Nanobody variants against a SmpA/OmlA domain lipoprotein

The target is the lipoprotein SmpA/OmlA domain-containing protein from Cochleicola gelatinilyticus.

Target sequence: MFRMKKIPLIYLLFVFLSSCNTTPEDNALSTIEFDSETWKQFDGDTYPFRETMYENILYNDSIRALSKNEIISLLGQPNRTNEDFLYYLIAEKKLGFWVLHTKTLVFKFNDTQKIEWIKIHE

Starting nanobody, numbered sequentially along the chain: QVQLVQSGGGLVQAGGSLRLSCAASVRISDLLKVGWYRQAPGKQRELVADISFDGGTSYADSGKGRFTISRDNAKNTVYLQMNRLKPEDTAVYYCHAIKLGRVLEDAWGQGTQVTVSS

All the complexes here are computed models, so the binding outcomes are predictions and not measurements.

1. S58Y/L100P. The binder's Ser58, in CDR2, has no lasting target contact, while Leu100, in CDR3, rests against the target's Leu74. Computed binding goes up, and this mutant becomes the parent sequence. Tyr58 lies against target Thr112 and Lys114, whereas Pro100 only grazes Leu74. The added aromatic surface is a plausible reason, though the pair cannot be separated here.

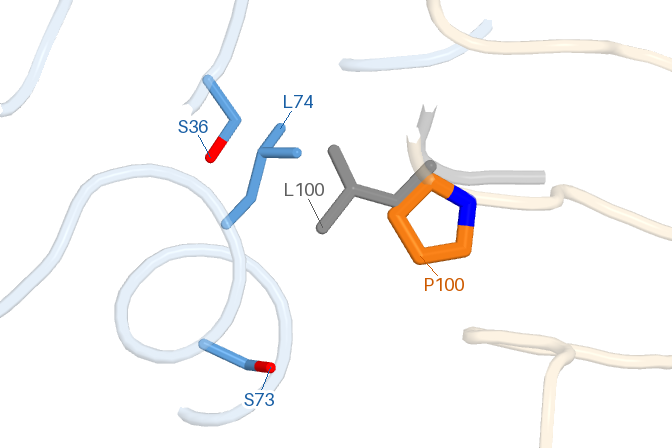
L100P near target Ser36, Ser73 and Leu74, with the old side chain gray, the new one orange and target residues blue. In every panel, a dashed line is a polar contact in that particular model; the text goes by what most predictions agree on, which may be fewer bonds.

2. D54N/G101R. Asp54 in CDR2 hydrogen-bonds to target Asn69, and Gly101 in CDR3 skims Asp35 and Ser36. Computed binding falls sharply, so the parent stays. No reliable complex emerges. Either the lost charge or a bulky residue in a flexible glycine's place could be responsible.

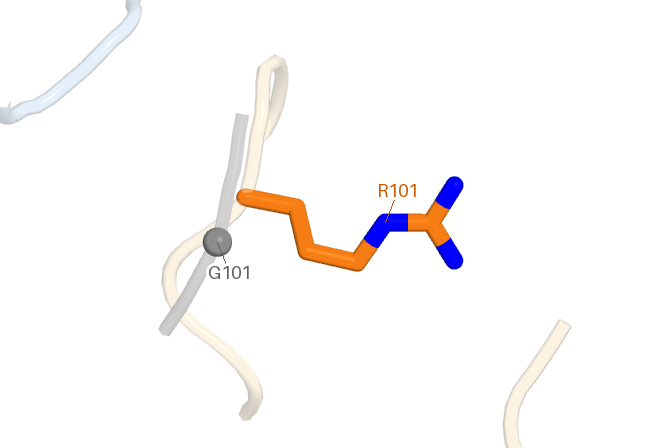
G101R, with no target residue near enough to draw.

3. D50L. Asp50 in CDR2 forms a salt bridge with target Lys114. This mutant is far inferior by the score and is dropped. The model cannot place it with confidence, probably because leucine leaves the lysine's positive charge without its partner.

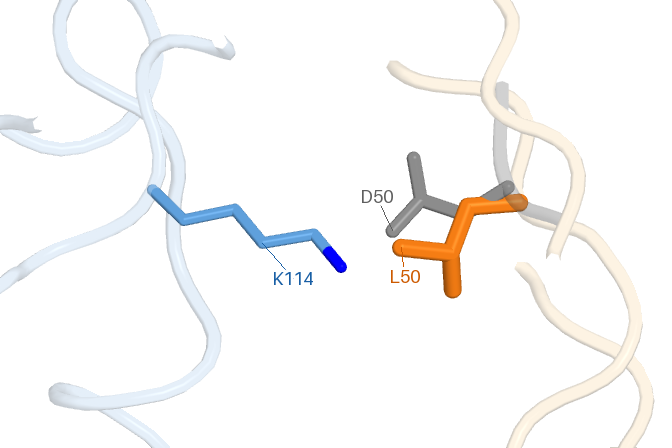
D50L beside target Lys114.

4. L32Y/G101E. Leu32 in CDR1 sits against target Leu66 and Glu70, while Gly101 lightly brushes Asp35 and Ser36. The pair is expected to reduce affinity greatly and is not kept. The binding geometry becomes uncertain. Tyrosine may crowd its site, or glutamate may repel Asp35.

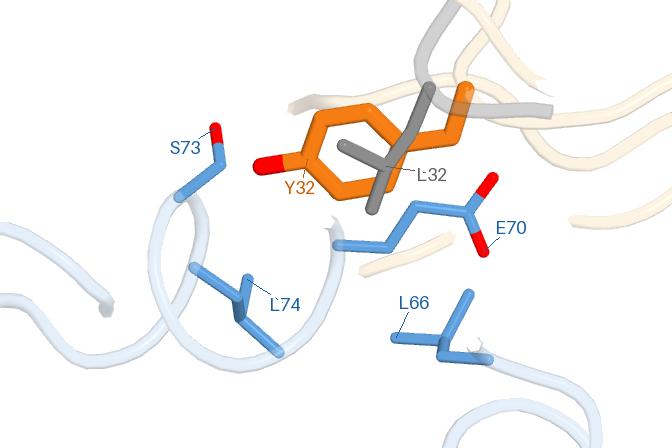
L32Y among target Leu66, Glu70, Ser73 and Leu74.

5. Y58F/P100I. Tyr58 covers target Thr112 and Lys114, and Pro100 hardly reaches Leu74. Computed binding goes down, leaving the parent in place. Ile100 makes fuller contact with Leu74, but Phe58 keeps only Lys114, and the binder's Arg102 and Val103 stop packing against Asp35 and Glu33. The missing hydroxyl or a disturbed CDR3 could explain the decline.

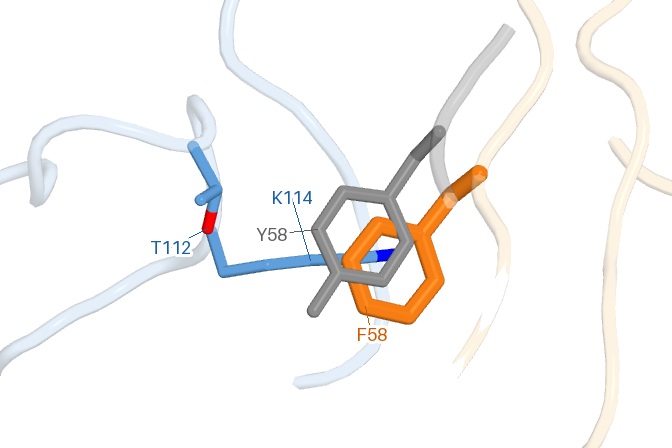
Y58F next to target Thr112 and Lys114.

6. S52R. Ser52 in CDR2 nestles against target Glu70 and hydrogen-bonds to it. The change is expected to reduce affinity severely and is discarded. No dependable binding mode is found. Arginine complements glutamate in charge, but it is probably too long for a space that suits serine.

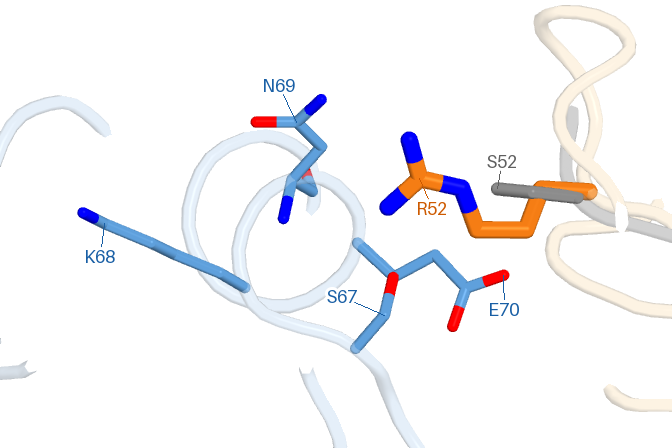
S52R overlaid on the parent's pose, near target Ser67, Lys68, Asn69 and Glu70.

7. D106S. Asp106 in CDR3 hydrogen-bonds to target Ser62. The mutant is superior by the score and takes over as the parent sequence. Ser106 rests against target Ser30, while the binder's Arg102 loses its packing with Asp35. These contacts do not clearly explain the gain, but shedding a negative charge may help on this acidic stretch of the target.

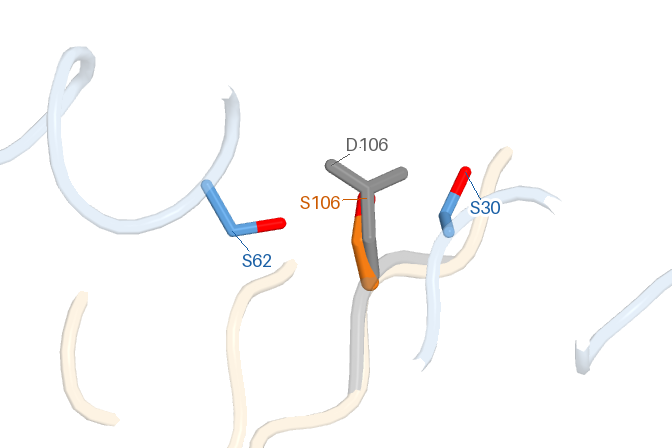
D106S near target Ser30 and Ser62, with the old binder overlaid on the new pose.

8. G56S/R102Y. Gly56 in CDR2 makes no consistent contact. Arg102 in CDR3 has a salt bridge to target Asp35 and a main-chain hydrogen bond with Phe34. Computed binding goes down, and neither change is retained. Ser56 still finds no partner, Tyr102 merely leans on Asp35, and the binder's Leu104 leaves Leu74. In this setting tyrosine may not repay the lost polar bonds, though Ser56 could also contribute.

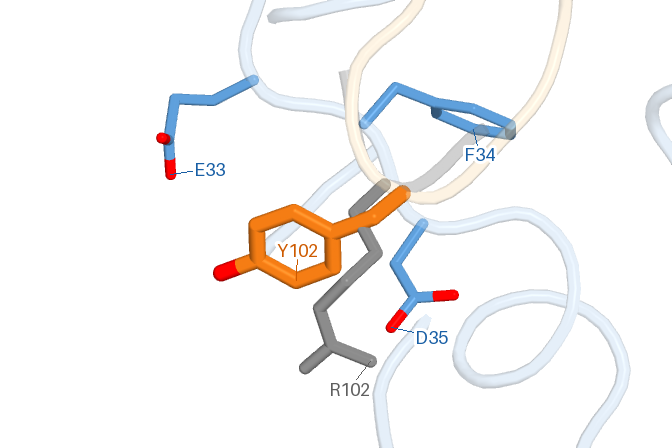
R102Y beside target Glu33, Phe34 and Asp35.

9. K33T. Lys33 in CDR1 lies across target Ala65, Leu66 and Glu70, close to the similarly charged Lys114. Computed binding drops steeply, so lysine stays. The mutant has no well-defined docking position. Lysine's reach and its charge beside Glu70 apparently outweigh any repulsion from Lys114.

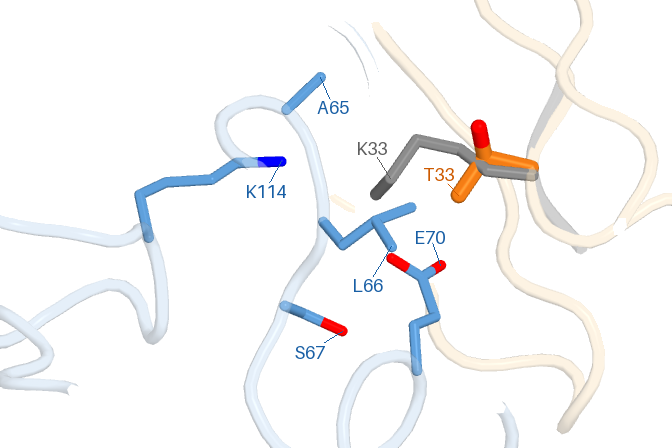
K33T overlaid on the parent's pose, near target Ala65, Leu66, Glu70 and Lys114.

10. L104R. Leu104 in CDR3 contacts target Ser62, Ile63 and Leu74, and its backbone hydrogen-bonds with that of Ile32. By the score this mutant is much inferior, and it is set aside. It yields no trustworthy complex, likely because a largely hydrophobic patch is a poor home for a charged group.

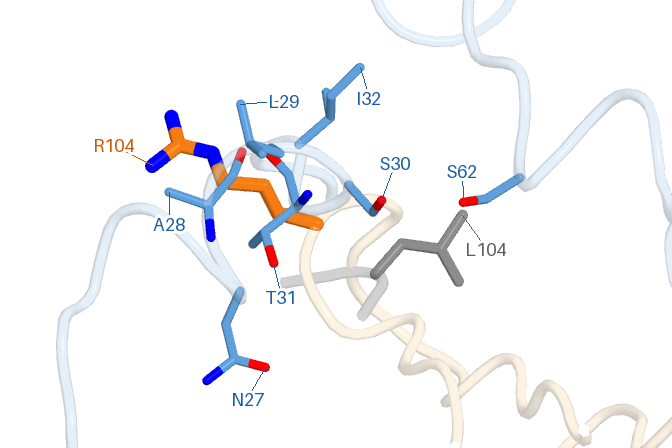
L104R overlaid on the parent's pose, near target Ser30, Thr31, Ile32 and Ser62.

11. Y58I. Tyr58 lies against target Thr112 and Lys114. The change is expected to reduce affinity heavily, and tyrosine is kept. Ile58 scarcely reaches Thr112, and the salt bridge from the binder's Asp50 to Lys114 disappears. The broad ring may hold that lysine in position, which a short branched side chain cannot do.

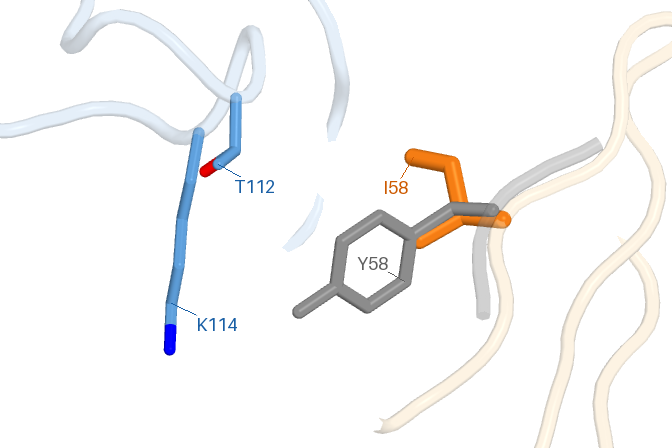
Y58I next to target Thr112 and Lys114.

12. F53L. Phe53 in CDR2 spreads over target Asn69, Glu70 and Ser73. Computed binding goes down a long way, so the parent is unchanged. Leu53 has no stable contact and the nanobody shifts. Its Lys33 and Ser52 lose contacts with Glu70, and Leu32 comes off Leu66. New bonds from His96 to Ser62 and Arg102 to Ser36 do not compensate, suggesting that the ring seats both CDR1 and CDR2 on this helix.

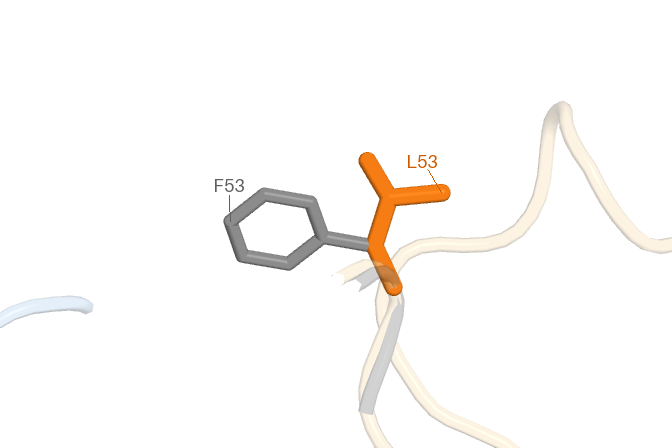
F53L with the old binder overlaid on the new pose and no target residue close enough to draw.

13. P100G/R102Y. Pro100 only grazes target Leu74, while Arg102 bonds to Asp35 and the Phe34 backbone. Together the changes are expected to enhance affinity, making this the new parent sequence. The nanobody repositions, with Gly100 still just brushing Leu74. Tyr102 lies against Glu37 and makes main-chain hydrogen bonds with Ser36 and Glu37. Binder Leu104 and Val2 gain backbone bonds with Glu33 and Ser30, respectively. Given mutant 8, glycine's flexibility may be what lets tyrosine settle here, although that mutant also carried G56S.

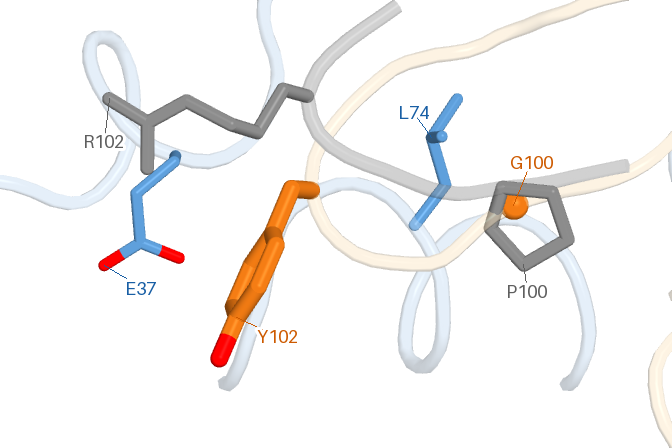
P100G/R102Y near target Glu37 and Leu74, with the old binder overlaid on the new pose.

14. Y58H/S106G. Tyr58 contacts target Thr112 and Lys114, and Ser106 now hydrogen-bonds to Glu33 and Ser62. The mutant is far inferior by the score and goes no further. His58 holds no steady contact, Gly106 only skims Ser62, and the pose moves, pulling the binder's Gln1 and Val2 off Leu29 and Ser30. Both changes remove interactions, so either could be the main cause.

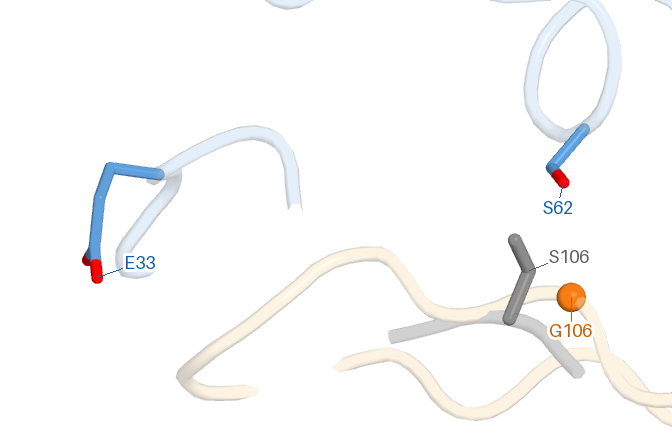
S106G beside target Glu33 and Ser62.

15. Y102R. Tyr102 rests on target Glu37, with backbone bonds to it and Ser36. Computed binding goes down, so tyrosine remains. Arg102 recovers the Asp35 salt bridge and keeps the Ser36 bond, but the nanobody shifts, losing its Glu37 contacts and its N-terminal hold on Leu29 and Ser30. With Gly100 present, tyrosine seems to support an arrangement worth more than the salt bridge.

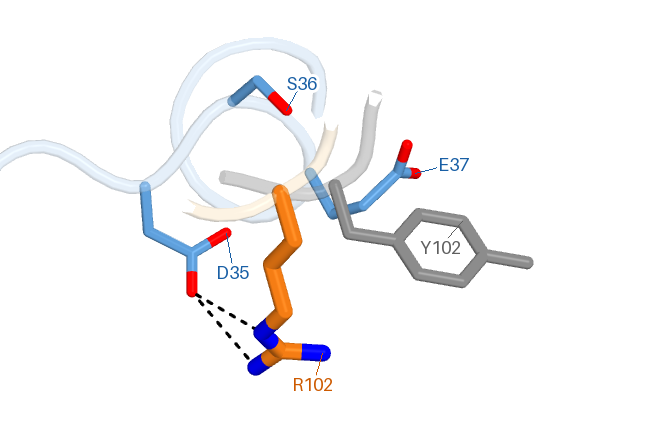
Y102R near target Asp35, Ser36 and Glu37.

16. L32W/Y102W. Leu32 now touches target Leu66 and Leu74, and Tyr102 engages Ser36 and Glu37. The pair is expected to reduce affinity and is not adopted. Trp102 preserves tyrosine's contacts, while Trp32 trades Leu66 for Ser73. Despite gains at target Ser30, Thr31 and Ser62, the binder's Lys33 stops packing against Glu70 and its N-terminus loosens. Excess bulk at position 32 is a reasonable but unproven explanation.

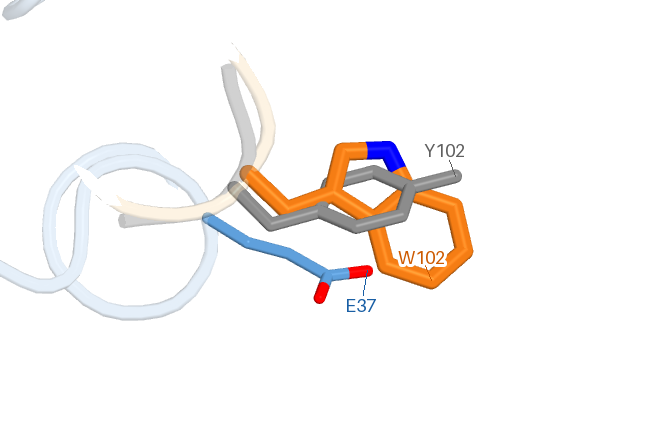
Y102W beside target Glu37.

The best design is mutant 13, which carries S58Y/L100G/R102Y/D106S relative to the start. It is far superior to the starting nanobody by the score, and its interface is predicted with confidence.

Final sequence: QVQLVQSGGGLVQAGGSLRLSCAASVRISDLLKVGWYRQAPGKQRELVADISFDGGTYYADSGKGRFTISRDNAKNTVYLQMNRLKPEDTAVYYCHAIKGGYVLESAWGQGTQVTVSS

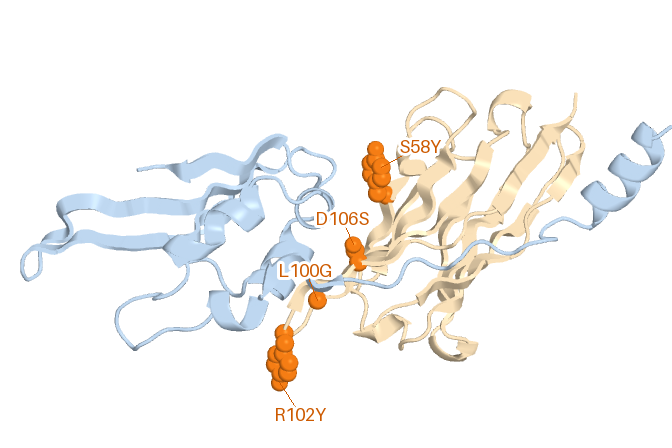
The final complex, with the target pale blue, the binder pale orange and side chains that differ from the start as orange spheres.

The predictions favor a binder that surrounds target Glu70 with a long, positive Lys33, a small, polar Ser52 and an aromatic Phe53. Target Lys114 is best met by acidic Asp50 together with the ring of Tyr58. The hydrophobic surface formed by target Ile63, Leu66 and Leu74 suits aliphatic side chains at binder positions 32, 98 and 104. Along target Ser30 to Glu37, the models favor backbone hydrogen bonding from CDR3 and the N-terminus, with Tyr102 accompanied by Gly100 and a small, neutral Ser106.

The clearest changes to avoid are a hydrophobic residue at 50, arginine at 52 or 104, a shorter, uncharged side chain at 33, and aliphatic replacements for the rings at 53 and 58. Large aromatics at 32, charged residues at 101 and asparagine at 54 are also suspect, though each was tested only alongside another change.